# A minibinder for a Promicromonospora DNA-3-methyladenine glycosylase 2 family protein

A protein surface that mixes acidic and nonpolar side chains poses two problems: a binder must cover the nonpolar groups, and it must offer partners to any carboxylates it takes out of water. The target here, a DNA-3-methyladenine glycosylase 2 family protein from Promicromonospora, presents such a surface across its helices and loops. All structures and effects described are computed predictions, and no binding has been measured.

Target sequence: MSDAPAVTPTPTWGEVFPWFREVMAEDDAWYVGQVDSKTDIGIARLADAAVTRLKSLPVGRLFPAVRRVERLDELTWPKHRLLNALHRGGCFTGDDLSYMVIAEMLSWESVGPVIVKQILEVVALEEIRASTTR

Starting 82-residue minibinder: PSPLEALAERMRVYLRRARVRGPENLRVYQEGDLVVFELTDGDKVYRAYIALSPSAPAAQQIERIPDEHLERIARRIRPRQQ

Co-folded model of the target and the binder:
């Protein structure tokens, strides 16, 4: 009992992002990999898929853990301009962002797919964090 | 009036409260599973969106959009001054 192995196995990309199966018909092998393997590549693929194939959906449908973030400035932003873009777009809380349709973010002045993908990568990391701390 | 026409009028109230320019130019329409709020100000067009669930009738969802969501949209759908 006291020497039990590490906690439950790290979840797979498909377990944390179940919508991914519908998008990743082209690369099913990635779907079964663990989220702690090649994480930078994985979150980039999720963000790209969200922007290119699922932009009619709100962020919280793809990344439900974001809703529980009280203030977006609590997340780790690699560039402050990402958080600034969210603030200009009216997103200050995770709840605000959870309702934001991805296509709307793409329509913001001076905000294109690169910025939105970078924002969604941060949100995807939060989803992974939430899934692995339980 | 249709649910979309009623929604447009509800939204115009919030646009006026937020002092957004040109609320009479608001168009509200559905594009797939999205309700689109489109405000035209001169040569610029501003859009905001509310996503509908495909599993429920659109009219019911449109009628039940909370006022707080409309208020949030009014605060962010702003024509930039020329």
């Amino acid at each position: 009992m006291s020497d039990a192995p590490a906690v439950t196995p790290t979840p797979t990309w498909g377990e944390v992002f179940p919508w991914f199966r519908e998008v990743m018909a082209e690369d099913d092998a990635w779907y079964v990999g663990q989220v702690d393997s090649k994480t930078d590549i994985g979150i980039a693929r999720l963000a790209d898929a969200a922007v290119t194939r699922l932009k009619s959906l709100p962020v919280g449908r793809l990344f439900p853990a974001v809703r529980r973030v009280e203030r977006l400035d609590e997340l780790t932003w690699p560039k402050h301009r990402l958080l600034n873009a969210l603030h200009r777009g009216g997103c200050f809380t995770g709840d605000d962002l959870s309702y934001m349709v991805i296509a709307e973010m793409l329509s913001w002045e001076s905000v294109g797919p690169v910025i939105v993908k970078q924002i969604l990568e941060v949100v995807a990391l939060e989803e992974i964090r939430a899934s692995t701390t339980r | 009036p249709s649910p979309l026409e009623a929604l447009a009028e509800r939204m115009r109230v919030y646009l006026r409260r937020a002092r957004v320019r040109g609320p009479e130019n608001l168009r509200v329409y559905q594009e797939g599973d999205l309700v689109v709020f489109e405000l035209t100000d001169g040569d610029k067009v501003y859009r905001a969106y509310i996503a509908l669930s495909p599993s429920a009738p659109a009219a019911q969802q449109i009628e039940r959009i909370p006022d707080e969501h409309l208020e949030r949209i009014a605060r962010r759908i702003r024509p930039r001054q020329q």

In the starting model, binder Leu34 on strand 2 rests against target Ser56 and Val101. On strand 3, Tyr49 lies against target Val101 and Glu104, with a backbone hydrogen bond to the latter, and Ala51 meets target Pro58. On helix 3, His69 contacts target Tyr99, Arg72 forms salt bridges with target Asp95 and Asp96, and Arg76 lies along target Met100 while pairing with Glu104.

Each step makes one swap in the binder and compares the result with the parent sequence, the best design up to that point.

## The sheet and helix 3

Step 1. The binder with Y29R is predicted to match the parent sequence. Neither tyrosine nor arginine at this strand 1 position keeps steady contact with the target, so the added charge has no evident partner. Tyr29 stays.

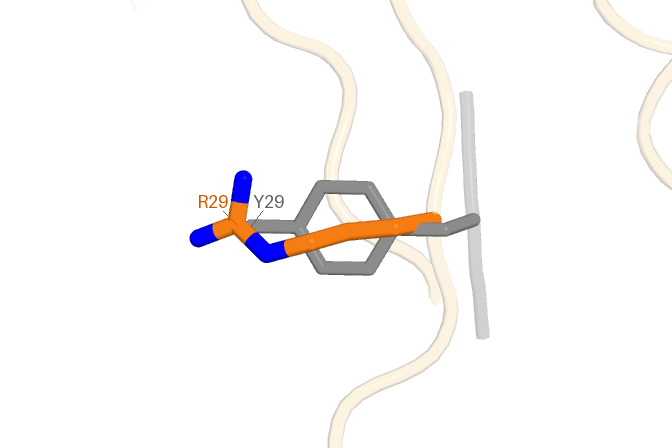
Y29R, with no target residue near enough to draw; close-ups show the old side chain in gray, the new one in orange and target residues in blue. The close-ups each come from a single predicted structure, whose polar contacts are dashed; the text follows the consensus of the predictions, so the two can differ.

Step 2. As a result of Y49I, predicted affinity decreases, and the swap is dropped. Tyrosine covers target Val101 and Glu104, whereas the isoleucine variant has no reliable placement on the target. A shorter, branched side chain probably cannot replace the ring's broad face.

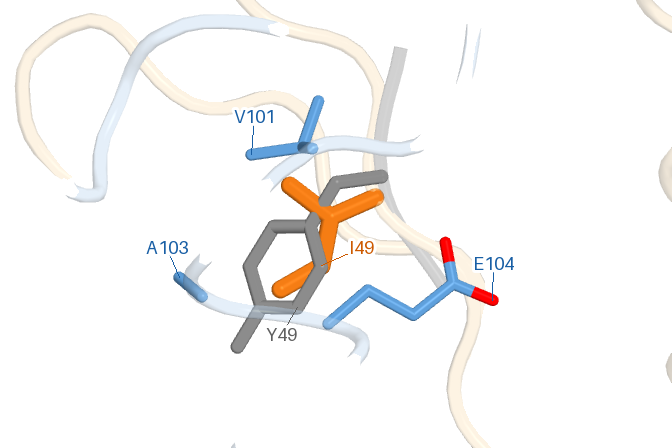
Y49I beside target Val101, Ala103 and Glu104.

Step 3. As a variant of the parent sequence, H69F is a stronger predicted binder. Histidine and phenylalanine both lie against target Tyr99, so the partner is unchanged. The less polar phenyl ring plausibly suits this aromatic neighbor better and costs less to remove from water. Phe69 is carried forward.

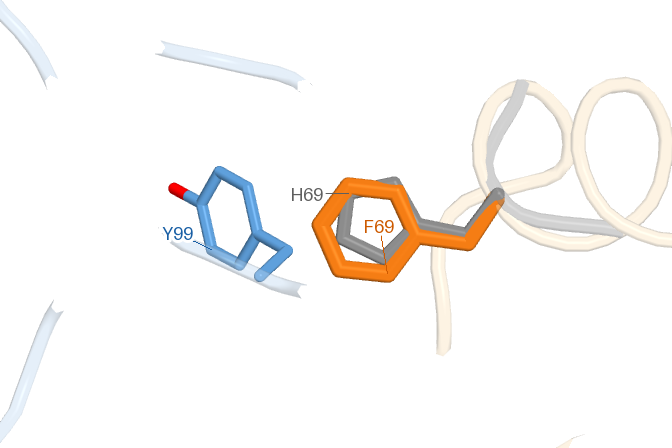
H69F beside target Tyr99.

Step 4. The binder with A51V is predicted to fall far short of the parent sequence. Alanine's methyl group sits against target Pro58, and with valine the model finds no dependable binding arrangement. The extra methyl groups may crowd this close approach, and Ala51 is kept.

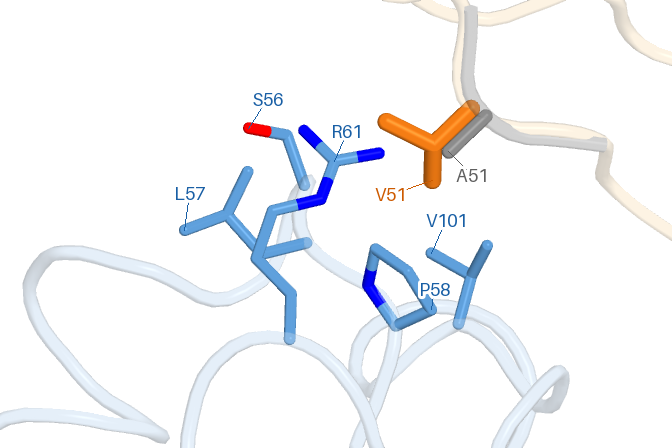
A51V overlaid on the parent pose, with target Ser56, Leu57, Pro58, Arg61 and Val101.

Step 5. As a result of A48M, predicted affinity drops sharply. Ala48 on strand 3 only grazes target Glu104, while methionine presses against it. More contact does not help here, perhaps because nonpolar bulk intrudes on a glutamate already engaged by binder Tyr49 and Arg76. The swap is discarded.

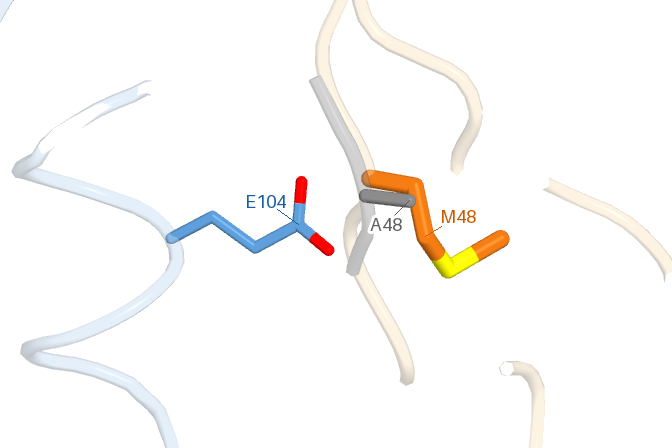
A48M beside target Glu104.

Step 6. As a variant of the parent sequence, R47K is predicted to bind about equally well. Both side chains at this strand 3 position carry a positive charge and only brush target Glu104 and Ser107, so little changes at the interface. Arg47 remains.

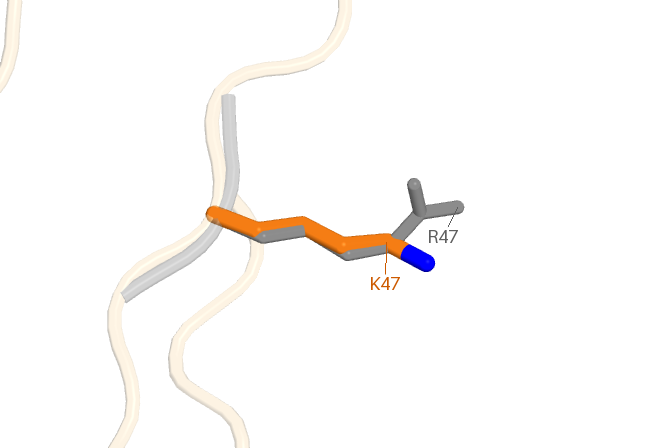
R47K, with no target residue close enough to be drawn.

## The arginines of helix 3 and the tyrosine of strand 3

Step 7. The binder with R76Q is predicted to underperform the parent sequence by a wide margin. Arginine lays its long chain on target Met100 and forms a salt bridge with Glu104. Glutamine, shorter and neutral, cannot make that ion pair, which may explain why the variant's placement is uncertain. Arg76 stays.

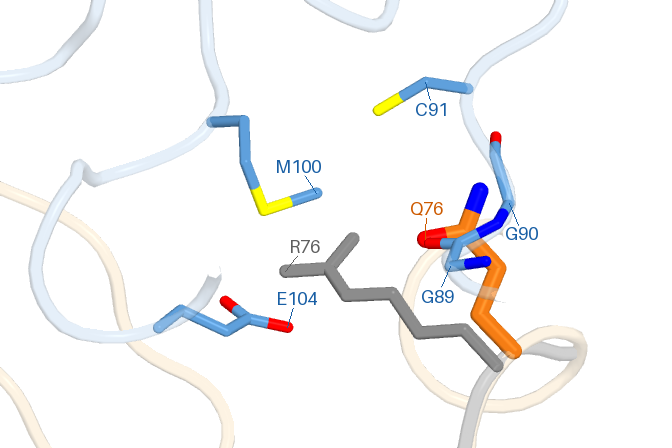
R76Q overlaid on the parent pose, with target Gly89, Gly90, Cys91, Met100 and Glu104.

Step 8. As a result of R78Y, predicted affinity falls steeply, and the swap is set aside. Arg78 on helix 3 has no lasting target contact, yet the tyrosine variant yields no convincing complex. The contacts do not explain this loss.

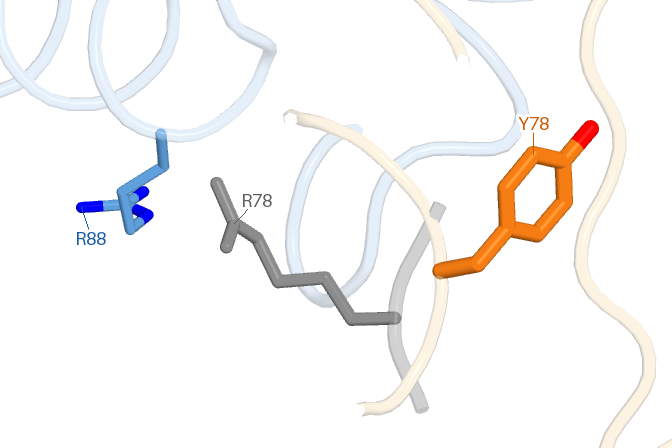
R78Y overlaid on the parent pose, with target Arg88.

Step 9. As a variant of the parent sequence, Y49K is a much weaker predicted binder. Lysine could in principle pair with target Glu104, but the model cannot place the variant with confidence. A flexible, charged chain is probably a poor cover for target Val101, and the swap is dropped.

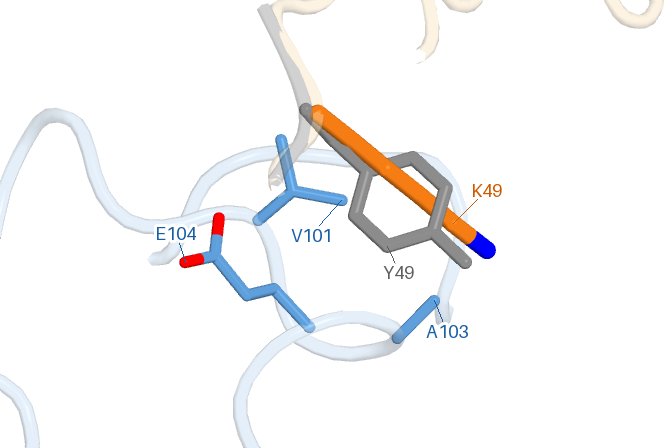
Y49K overlaid on the parent pose, with target Val101, Ala103 and Glu104.

Step 10. The binder with Y49W is predicted to perform far below the parent sequence. Tryptophan is also aromatic, but no dependable arrangement replaces tyrosine's fit against target Val101 and Glu104. Together with isoleucine and lysine, this suggests a need for tyrosine's particular size and shape, and Tyr49 is retained.

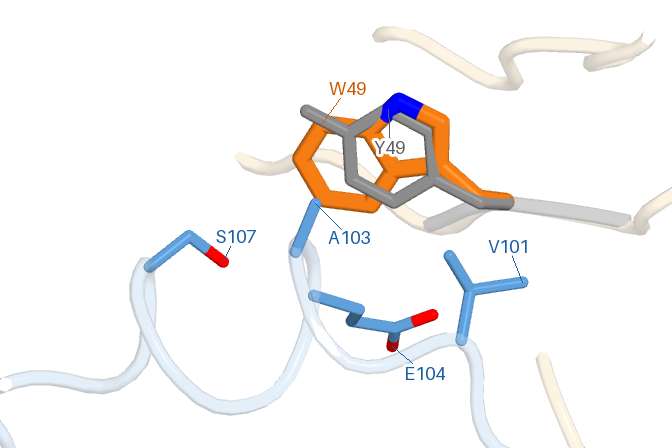
Y49W beside target Val101, Ala103, Glu104 and Ser107.

## Strand 2 and the surfaces around target Val101 and Glu104

Step 11. As a result of L34E, predicted affinity decreases greatly. Leucine covers target Ser56 and Val101, while the glutamate variant has no well-defined docking position. Burying a carboxylate beside valine is likely to be costly, and the swap is not kept.

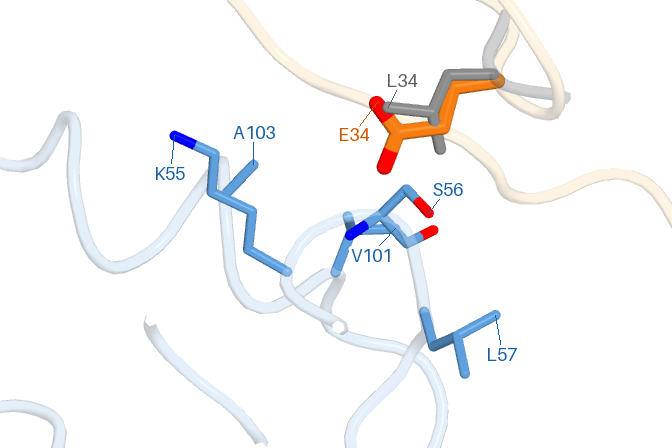
L34E overlaid on the parent pose, with target Lys55, Ser56, Leu57, Val101 and Ala103.

Step 12. As a variant of the parent sequence, L34I is also a far weaker predicted binder. Isoleucine keeps the contact with target Ser56 but loses Val101, and the binder shifts on the target. Because the two side chains are isomers, the likely cause is shape, with isoleucine branching closer to the backbone. Leu34 stays in the parent sequence.

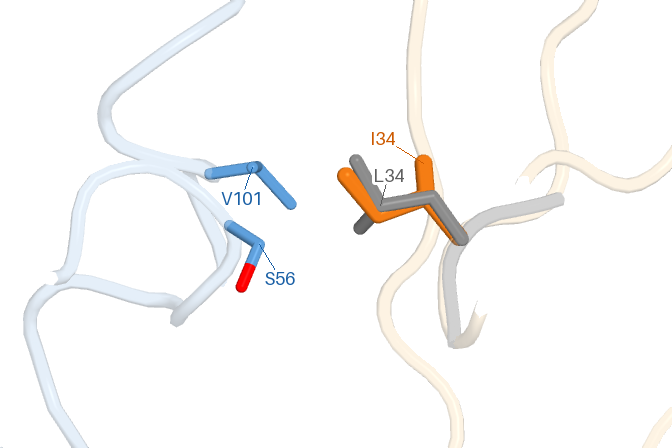
L34I beside target Ser56 and Val101.

Step 13. The binder with R76I is predicted to trail the parent sequence badly and is discarded. Isoleucine might suit target Met100, but it offers Glu104 no charge, and the modelled complex is unreliable. Nonpolar character alone appears insufficient here.

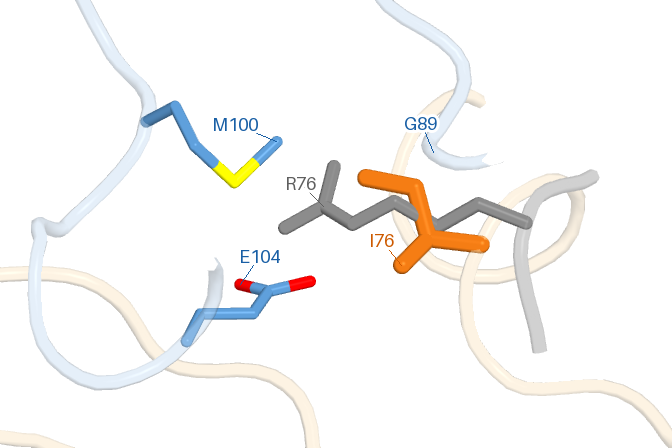
R76I overlaid on the parent pose, with target Gly89, Met100 and Glu104.

Step 14. As a result of A51L, predicted affinity falls a long way. Where alanine fits against target Pro58, leucine leaves the binder without a trustworthy placement. Valine and leucine branch differently yet fare alike, which points to size as the problem. Ala51 remains.

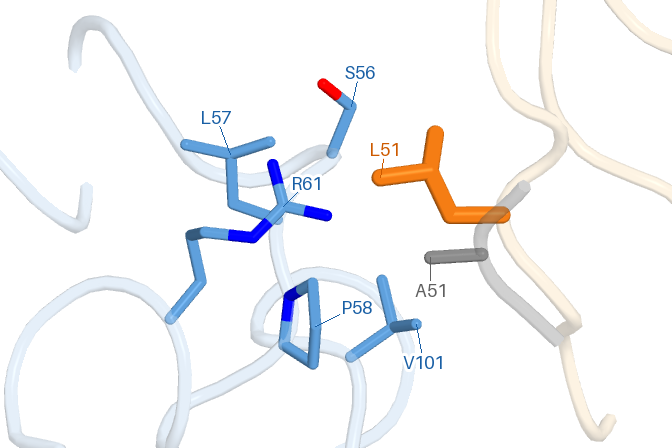
A51L beside target Ser56, Leu57, Pro58, Arg61 and Val101.

Step 15. As a variant of the parent sequence, R76A is predicted to bind much more weakly. Alanine removes both the chain that covers target Met100 and the charge that meets Glu104, and the docking becomes uncertain. All three replacements sacrifice reach and positive charge, so either or both may matter. Arg76 is retained.

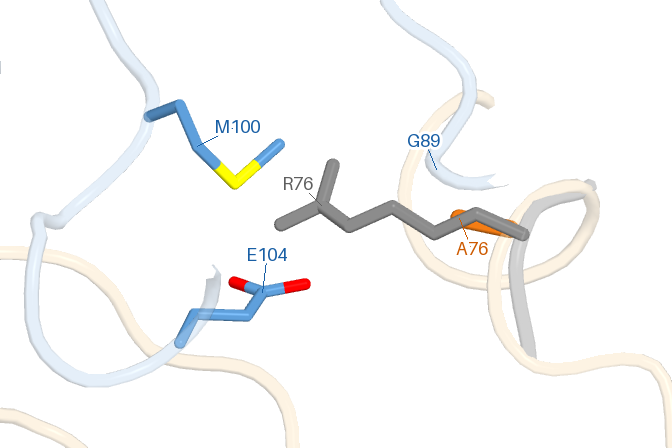
R76A overlaid on the parent pose, with target Gly89, Met100 and Glu104.

Step 16. The binder with A48W is predicted to be far inferior to the parent sequence. Alanine makes only glancing contact with target Glu104, and the large indole gives no credible complex. As with methionine, there seems to be too little room, so Ala48 stays.

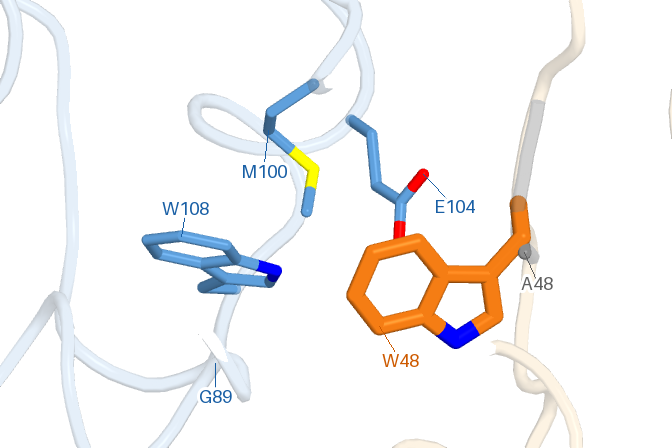
A48W overlaid on the parent pose, with target Gly89, Met100, Glu104 and Trp108.

## The end of helix 3 and the sheet

Step 17. As a result of P79A, predicted affinity increases greatly. Pro79 has no steady target contact, and alanine only skims target Arg88 and Gly90. The larger changes lie elsewhere: binder Arg80 now rests on target Gly89 and Trp108, and Tyr49 gains target Ala103, although Ala51 loses target Pro58. Proline lacks the backbone NH needed for helical hydrogen bonding, so alanine may let the end of helix 3 settle against the target. Ala79 joins Phe69 in the parent sequence.

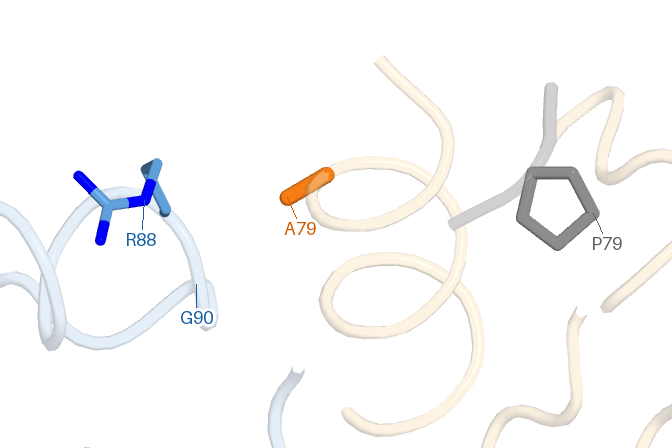
P79A with the old binder overlaid on the new pose, beside target Arg88 and Gly90.

Step 18. As a variant of the parent sequence, L34M is a stronger predicted binder. Methionine keeps target Ser56 and trades Val101 for Ala103, while binder Arg72 regains the salt bridge to target Asp96 seen in the starting model. Uncharged unlike glutamate and unbranched unlike isoleucine, methionine may adapt more readily to this surface. Met34 is carried forward.

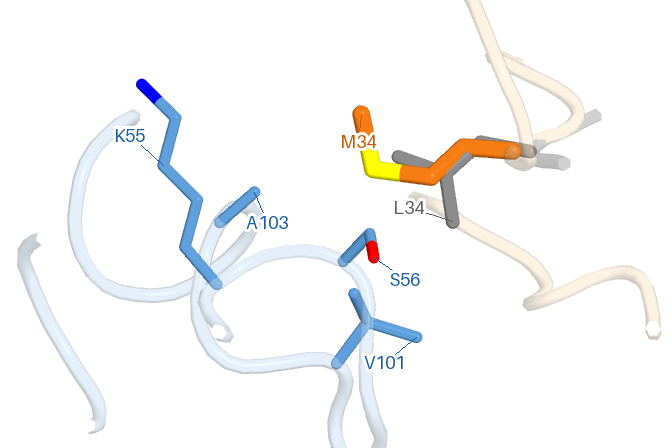
L34M beside target Lys55, Ser56, Val101 and Ala103.

Step 19. The binder with R47H is predicted to be on a par with the parent sequence. Arginine lightly touches target Glu104 and Ser107, whereas histidine sits against Ser107 alone. As with lysine, the result suggests a tolerant position at the rim of the interface, and Arg47 is kept.

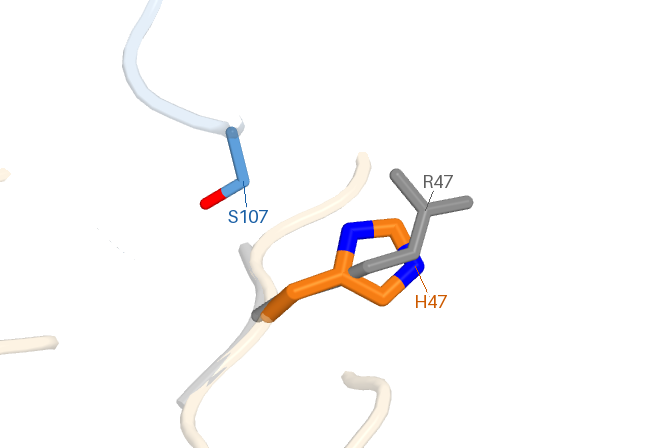
R47H beside target Ser107.

## The assembled interface

The best design carries L34M/H69F/P79A. It is predicted to bind far better than the starting design, and its interface is modelled with confidence.

Final sequence: PSPLEALAERMRVYLRRARVRGPENLRVYQEGDMVVFELTDGDKVYRAYIALSPSAPAAQQIERIPDEFLERIARRIRARQQ

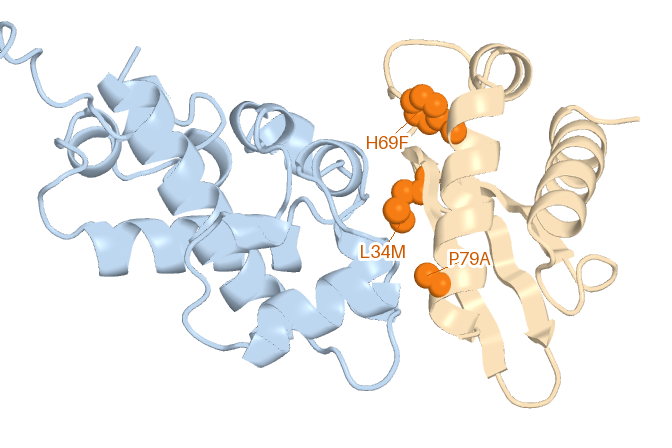
The whole final complex, with the target in pale blue, the binder in pale orange and side chains that differ from the start as orange spheres.

## What the target wants from a binder

On the sheet, the predictions favor a flexible, nonpolar methionine at binder position 34 against target Ser56 and Ala103. They favor tyrosine at 49 over target Val101, Ala103 and Glu104, with its backbone hydrogen bond to Glu104. Binder Lys44 adds a salt bridge to target Glu109, though no swap tests its value.

On helix 3, they favor phenylalanine at 69 against target Tyr99, arginine at 76 to span target Gly90 and Met100 and pair with Glu104, and alanine in place of proline at 79. Two untested arginines complete this face: Arg72 meets target Asp95, Asp96 and Tyr99, and Arg80 meets target Gly89 and Trp108.

Binder positions 29 and 47 tolerate the swaps tried. The predictions argue against bulk at 48 and 51, glutamate or isoleucine at 34, replacing Tyr49, shorter neutral residues at 76, and tyrosine at 78. Overall, they favor closely fitted side chains over the nonpolar patches and long, positive ones at the carboxylates.